The target is a PadR family transcriptional regulator from Lachnospiraceae, possibly a single domain of the full protein. The site lies mainly along its beta strands and takes in neighbouring loops and part of a helix. The binder is a nanobody (VHH).

Target sequence: MELKDKFRKGLMDMLVLKVLSRKDSYAYQIAQTLENVSQNAVTFAVPSMYPLLNRLQRQGFVSSYFLDDPKHRERVYYHIEPAGREQLDLLTEAYSKVKNGVEAILNYSISDMDE

Starting nanobody: QVQLQESGGGLVAAGGSLRLSCAASGNTSRIAVMGWYRQAPGKERELVASITSYDDIRYADSVKGRFTISRDNAKNTVYLAMASLKPEDTAVYYCAAQLLMTGGDYYDSAERYKYWGQGTQVTVSS

Folding the sequences together gives this model.
């Protein structure tokens, strides 16, 4: 497992919900969007995406629909629900607090501790 | 609940054109896909065209290039413009709507469209 994979593991709900907040997408499109926008810092195997998406749907954060393809396979598209948008906001706020705390720890000096 | 009302069917000579309309009413905000299906006597109902709320469009191969699906979000209406009609296009045309699936919902392909119009007859004479 690459180091960047370890850092992103706890964030995938937020990132998937963010992609869906922009546009309804099927699993391959979500994975492709994550890779393209992050310049490959966030990669996610498509087969591993399905358990996450199924869990988000059971939790009421996303919904889905089928789009028929008369020659090929049908694709399942995912749609973010209002509850999913609320969850995305909560996750984003929590991430921001943790990010700021981590940066403070990584950048502190002995003089910052003279309290 | 969603109600669908088709209009625009009729009799037309081969090579002619028709435009079908499907007006949706009720809880239309939950519609994910609207589509046109057709059924000729003694045949199974088949997809003609479908359109999503993001304008993703699919056509059956038999109508590609001759039929155009479009929608007007302000009127909650989907249109099927049919050109270069052939006797083989003779069928009852049905408007159908698929709603967003939530929770543990699971459908096979035959039951994905929950709401259907009553159908409008299109007859193409040779």
């Amino acid at each position: 497992m690459e180091l960047k994979d370890k850092f992103r593991k706890g964030l995938m709900d937020m990132l998937v919900l963010k992609v869906l907040s922009r546009k309804d997408s099927y699993a391959y499109q979500i994975a492709q969007t994550l890779e393209n926008v992050s310049q490959n810092a966030v990669t996610f195997a498509v087969p591993s995406m399905y358990p996450l998406l199924n869990r988000l749907q059971r939790q009421g954060f996303v919904s889905s629909y089928f789009l028929d393809d008369p020659k090929h396979r049908e694709r399942v598209y995912y749609h973010i629900e209002p509850a999913g948008r609320e969850q995305l906001d909560l996750l984003t706020e929590a991430y921001s607090k943790v990010k700021n705390g981590v940066e403070a720890i990584l950048n502190y000096s002995i003089s910052d501790m003279d309290e | 609940q969603v109600q669908l009302q088709e209009s625009g069917g009729g009799l037309v000579a081969a090579g002619g054109s028709l435009r079908l309309s499907c007006a949706a009413s009720g809880n239309t905000s939950r519609i994910a896909v609207m589509g046109w299906y057709r059924q000729a006597p003694g045949k199974e109902r088949e997809l003609v065209a479908s359109i999503t709320s993001y304008d993703d469009i699919r056509y059956a191969d038999s109508v590609k290039g001759r039929f155009t699906i479009s929608r007007d979000n302000a009127k909650n209406t989907v249109y099927l413009a049919m050109a270069s009609l052939k006797p083989e296009d003779t069928a009852v045309y049905y408007c159908a709507a698929q709603l967003l699936m939530t929770g543990g919902d699971y459908y096979d392909s035959a039951e994905r469209y929950k709401y259907w119009g009553q159908g409008t007859q299109v007859t193409v004479s040779s």

Residues are numbered sequentially along each chain, not by an antibody scheme. All structures and changes in binding described here are computed, and none has been checked by experiment. Each mutant is made from, and compared with, the best design so far, called the parent sequence.

Changing tyrosine 54 to serine in CDR2 makes predicted binding stronger. The tyrosine lies against the target's Lys23 and Asp24, whereas the serine donates a hydrogen bond to Asp24. A small hydroxyl side chain seems to suit this charged loop better than a bulky ring. Ser54 is carried forward.

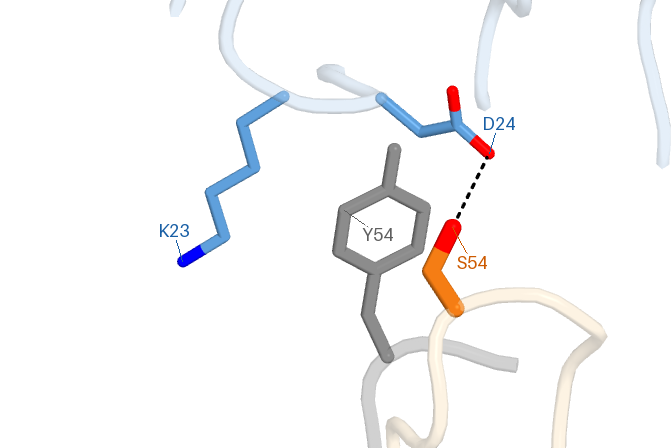
Tyrosine 54 to serine near the target's Lys23 and Asp24, with the old side chain gray, the new one orange and target residues blue. In every panel, a dashed line is a polar contact in that particular model; the description keeps to bonds found in a majority of the models.

Next door in CDR2, serine 53 to isoleucine gives a better predicted binder. Ser53 has no lasting contact with the target, but isoleucine reaches the target's Tyr65 and His79, and the binder's Ser54 settles more closely against Asp24. Covering those rings with a branched hydrocarbon is the likely benefit. Ile53 joins the parent sequence.

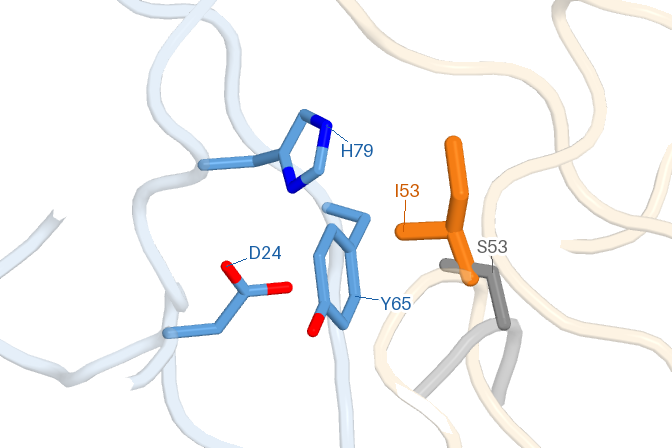
Serine 53 to isoleucine, with the target's Asp24, Tyr65 and His79.

A double mutant, threonine 52 to arginine in CDR2 and arginine 112 to isoleucine in CDR3, ranks lower. Arg52 keeps the threonine's contacts with the target's Tyr65 and Leu67, adds a hydrogen bond to Tyr65 and reaches Tyr77. Ile112, however, loses both the arginine's salt bridge to the target's Glu74 and its packing against Phe66, and the binder's Ser54 lets go of Asp24. The cost cannot be divided between the replacements, and neither is kept.

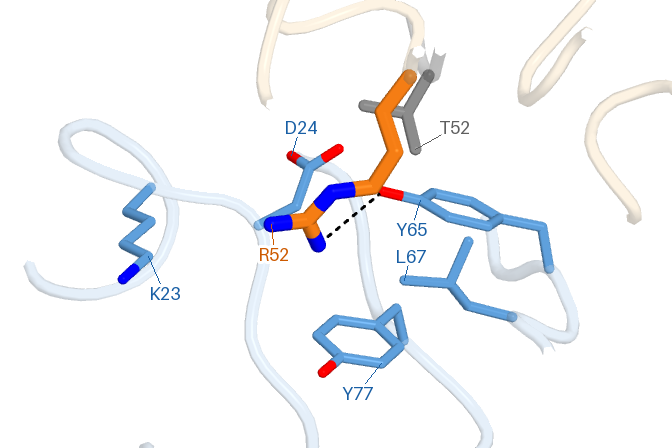
Threonine 52 to arginine, with the target's Lys23, Asp24, Tyr65, Leu67 and Tyr77.

With leucine 99 to phenylalanine in CDR3, predicted binding is essentially unchanged. Either side chain only grazes the target's Ser64, so the larger ring finds little to cover. A contact between the binder's framework Leu47 and the target's Asp68 appears without evident benefit, and Leu99 stays.

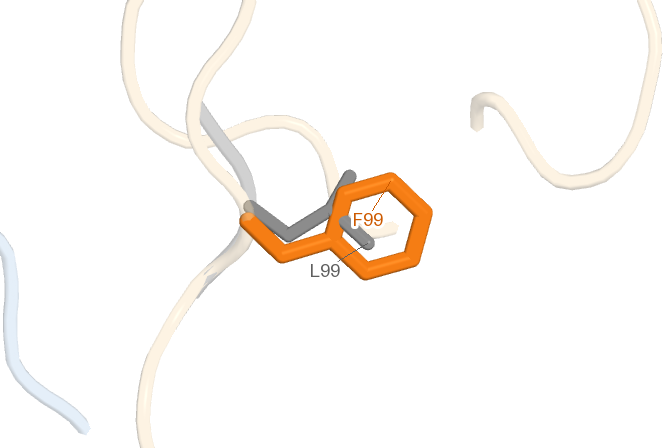
Leucine 99 to phenylalanine, with no target residue close enough to draw.

Glycine 103 to serine, also in CDR3, ranks about level with the parent sequence. The glycine brushes Gln57 and Arg58 on the target's helix, and the serine rests against that Arg58. There appears to be room for a side chain but little reward for this one, so glycine is retained.

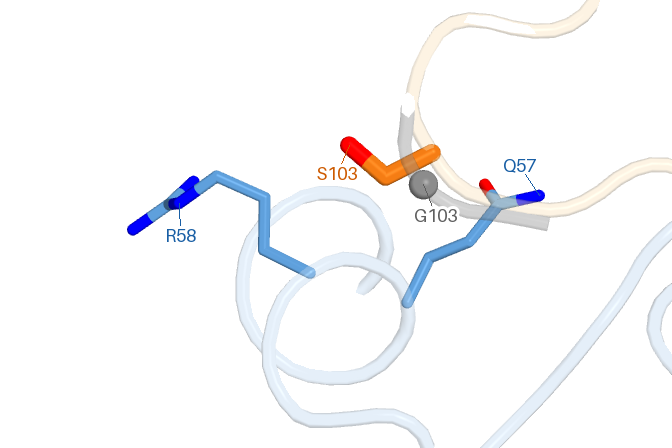
Glycine 103 to serine, beside the target's Gln57 and Arg58.

Replacing isoleucine 53 with glutamate makes a far poorer predicted binder. The mutant cannot be placed on the target with confidence, so its contacts are unknown. Glutamate would put a negative charge where isoleucine covers the target's Tyr65 and His79, near the acidic Asp24, which is plausibly worse than either hydrocarbon or the original neutral serine. Ile53 remains.

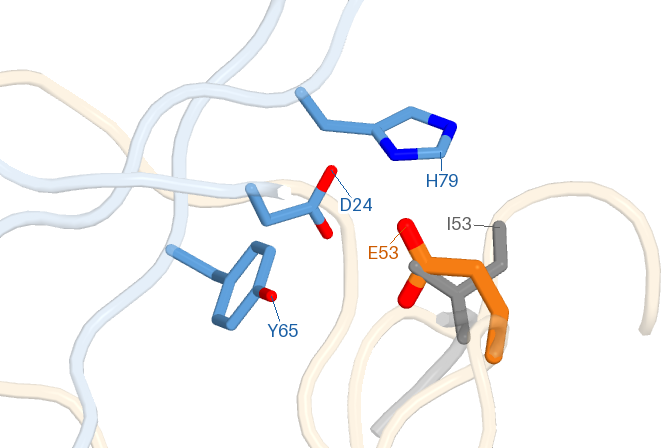
Isoleucine 53 to glutamate, laid onto the parent's pose, with the target's Asp24, Tyr65 and His79.

Aspartate 105 to glutamate in CDR3 leaves the ranking much as it was. Neither acid makes a persistent contact with the target, so the extra length has nothing obvious to act on. The parent sequence keeps Asp105.

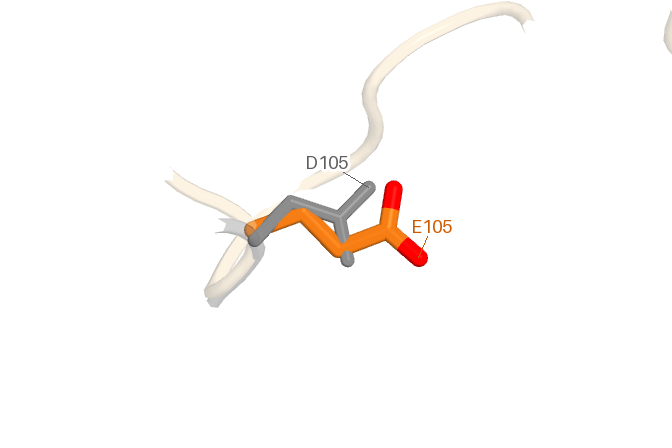
Aspartate 105 to glutamate, with no target residue within drawing range.

When serine 50 to phenylalanine in CDR2 is combined with arginine 112 to phenylalanine, predicted binding is weaker. Phe50 lies against the target's Leu67 and Asp68, where serine only skims Leu67, and the binder's Val33 also gains Leu67. Phe112 keeps neither of the arginine's partners, Phe66 and Glu74. In addition, the binder's Arg58 comes off Leu67 and its Gln98 off Tyr65. Either replacement could contribute to the decline, and both are dropped.

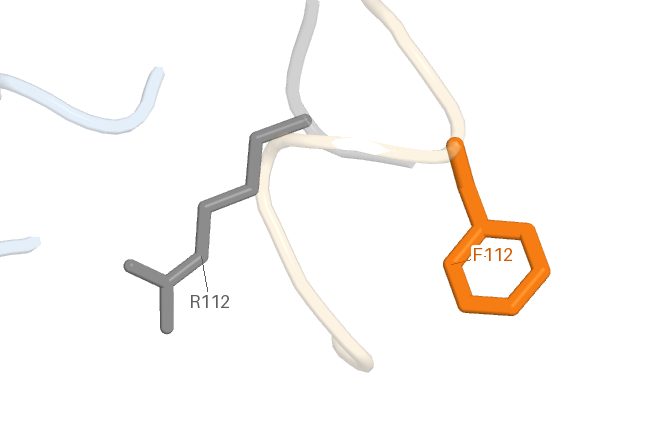
Arginine 112 to phenylalanine, with the old binder laid onto the new pose and no target residue near enough to draw.

On its own, arginine 112 to leucine ranks much lower, and no reliable pose emerges. Arginine can lay its long side chain against the target's Phe66 while pairing its charge with Glu74, and leucine cannot supply that charge. Losing this combination may also account for part of the decline in both double mutants, although the contacts do not show why those fare less badly. Arg112 is kept.

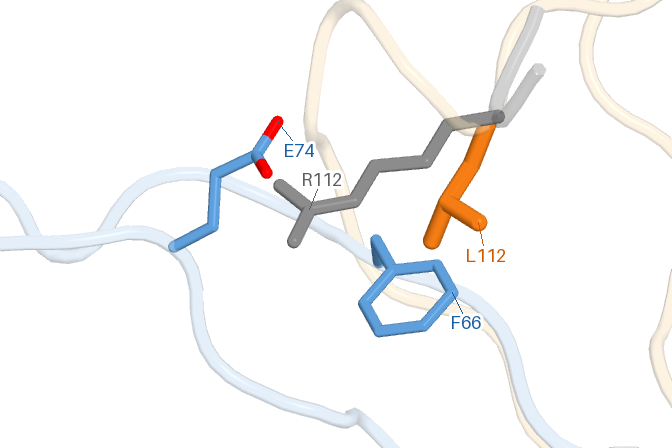
Arginine 112 to leucine, laid onto the parent's pose, with the target's Phe66 and Glu74.

Predicted binding is far weaker with leucine 100 to glutamate in CDR3. The leucine sits against the target's Ser63, Tyr65 and His79, while the mutant has no trustworthy placement. A carboxylate here would probably have to shed water against the rings that leucine covers, with the target's Glu81 nearby. Leu100 stays.

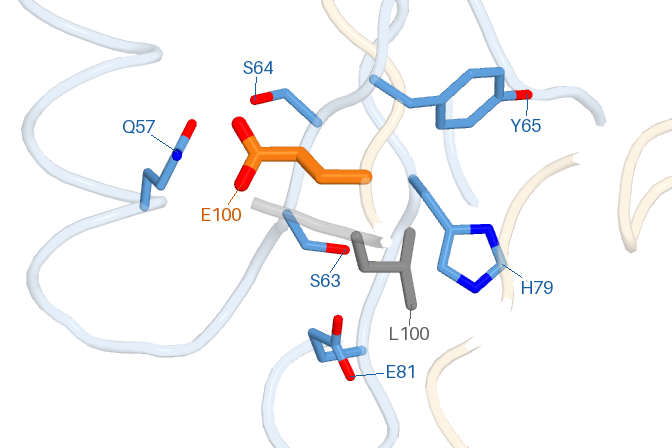
Leucine 100 to glutamate, laid onto the parent's pose, with the target's Gln57, Ser63, Ser64, Tyr65, His79 and Glu81.

Threonine 102 to leucine in CDR3 yields a poorer predicted binder. Threonine makes only glancing contact with the target's Gln57 and Ser63, whereas leucine presses against Ser63 and Glu81. The added contact puts hydrocarbon on polar and charged groups, which may hinder their hydration. The replacement is discarded.

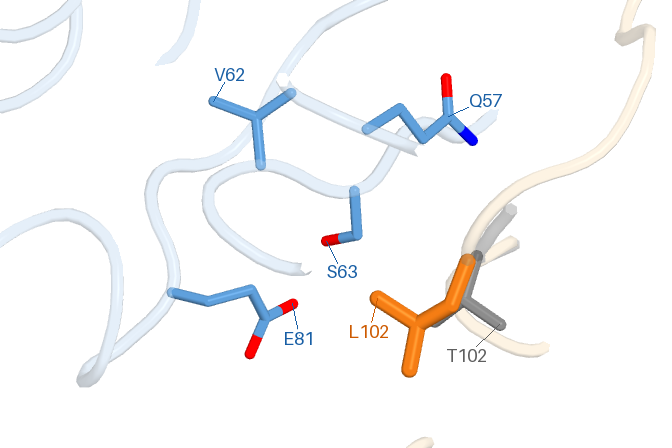
Threonine 102 to leucine, with the target's Gln57, Val62, Ser63 and Glu81.

The methionine 101 to aspartate mutant in CDR3 ranks below the parent sequence. Both residues use their backbone to hydrogen bond with the target's Gln57 and with the backbone of Ser64. What disappears is the methionine's packing along Ser64, Tyr65 and Phe66, which suggests that the long nonpolar side chain matters even when the backbone bonds survive. Met101 is retained.

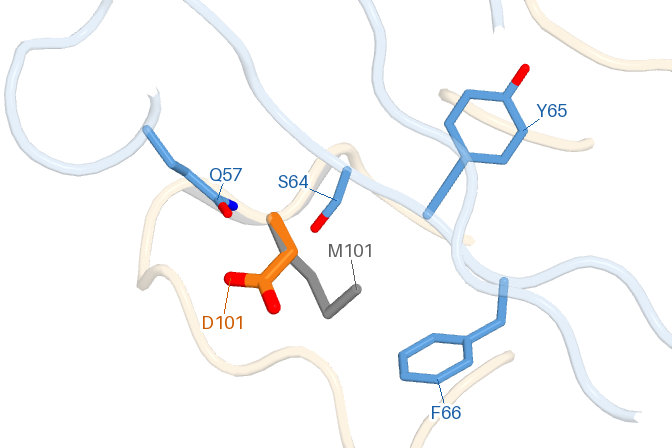
Methionine 101 to aspartate, with the target's Gln57, Ser64, Tyr65 and Phe66.

Glycine 103 to glutamine makes no appreciable difference to predicted binding. The glutamine only brushes the target's Gln57 and loses the glycine's faint contact with the target's Arg58. As with serine, a polar side chain seems tolerated without being useful, and Gly103 stays.

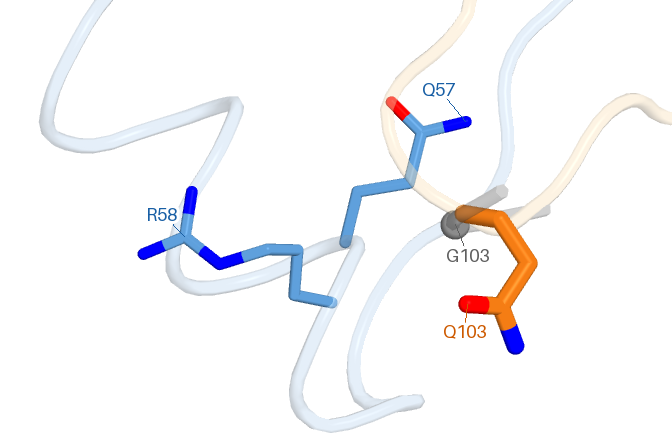
Glycine 103 to glutamine, beside the target's Gln57 and Arg58.

Pairing arginine 30 to histidine in CDR1 with glutamine 98 to valine in CDR3 strengthens predicted binding. His30 gives up the arginine's salt bridge to the target's Glu81 and finds no stable partner. Val98 still lies against the target's Phe66, but lacks the glutamine's hydrogen bond to that residue's backbone and its contact with Tyr65. Elsewhere, the binder's Val33 gains the target's Leu67, and its Leu47 gains Asp68 and Asp69. The binder's Ser54 loses its packing against Asp24, and its Leu100 leaves Ser63 and His79.

The local losses do not explain the gain, though the wider changes suggest that the nanobody seats a little differently. Neither replacement can be credited alone, and both enter the parent sequence.

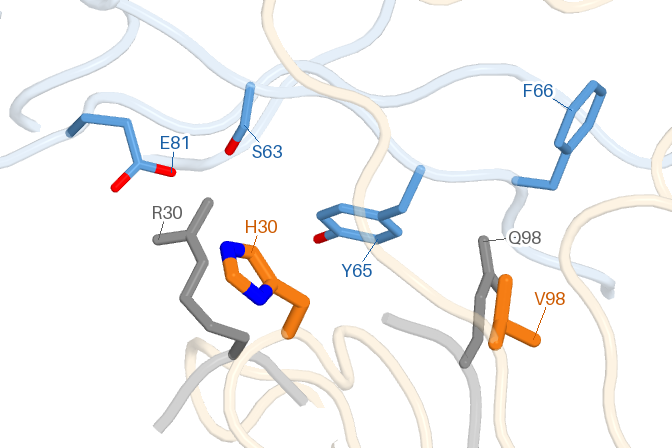
Glutamine 98 to valine and arginine 30 to histidine, with the target's Ser63, Tyr65, Phe66 and Glu81.

Valine 98 to arginine ranks lower. Arginine keeps the contact with the target's Phe66 and adds salt bridges to Asp68 and Glu74, while the binder's Lys114 switches from Glu74 to Asp68. The new charge may simply compete for acids that the binder can already reach, at the price of crowding and desolvation. Val98 is kept.

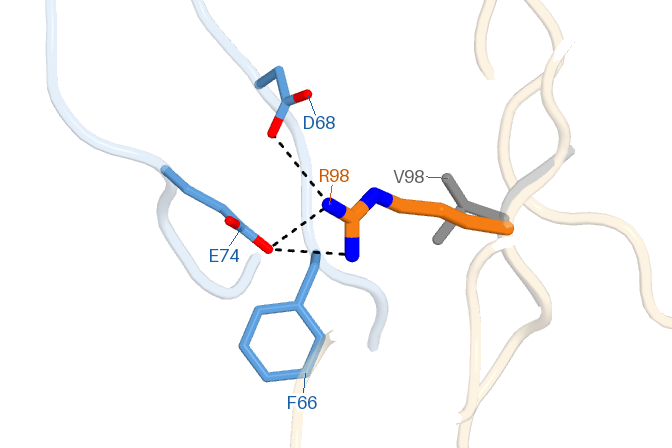
Valine 98 to arginine, with the target's Phe66, Asp68 and Glu74.

The best design overall carries His30, Ile53, Ser54 and Val98. It ranks far above the starting nanobody, and its interface is modelled with confidence.

Final nanobody: QVQLQESGGGLVAAGGSLRLSCAASGNTSHIAVMGWYRQAPGKERELVASITISDDIRYADSVKGRFTISRDNAKNTVYLAMASLKPEDTAVYYCAAVLLMTGGDYYDSAERYKYWGQGTQVTVSS

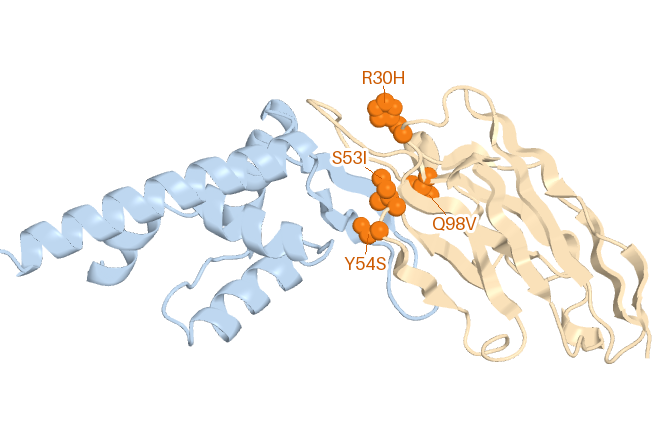
The final complex, with the target pale blue, the binder pale orange and side chains that differ from the start as orange spheres.

The predictions favor a binder that covers the target's Tyr65, Phe66, Leu67 and His79 with largely nonpolar side chains. In the final model, the binder's Ala32, Val33, Thr52, Leu100 and Met101 gather around Tyr65, and Ile53 rests on His79. Its Val98, Met101, Tyr107, Ala110 and Tyr113 surround Phe66. Positions 53, 100 and 101 do best with hydrophobic residues among those tried, and acids there are disfavored.

Around this core, the predictions favor well-placed polar partners. A small hydroxyl at binder position 54 bonds to the target's Asp24 and His79, and the CDR3 backbone bonds to Ser64 and Gln57. The binder's Tyr37, Arg58, Asp61 and Lys114 pair with the target's Asp68, Asp69, Lys71 and Glu74, respectively. Arginine is worth keeping at position 112: it is not among the final model's contacts, but every mutant lacking it ranks lower.

Added contact is not enough in itself, since leucine at 102 and arginine at 98 both make more and both weaken predicted binding. The salt bridge from position 30 appears dispensable, at least alongside Val98, and the replacements tried at 99, 103 and 105 make little difference.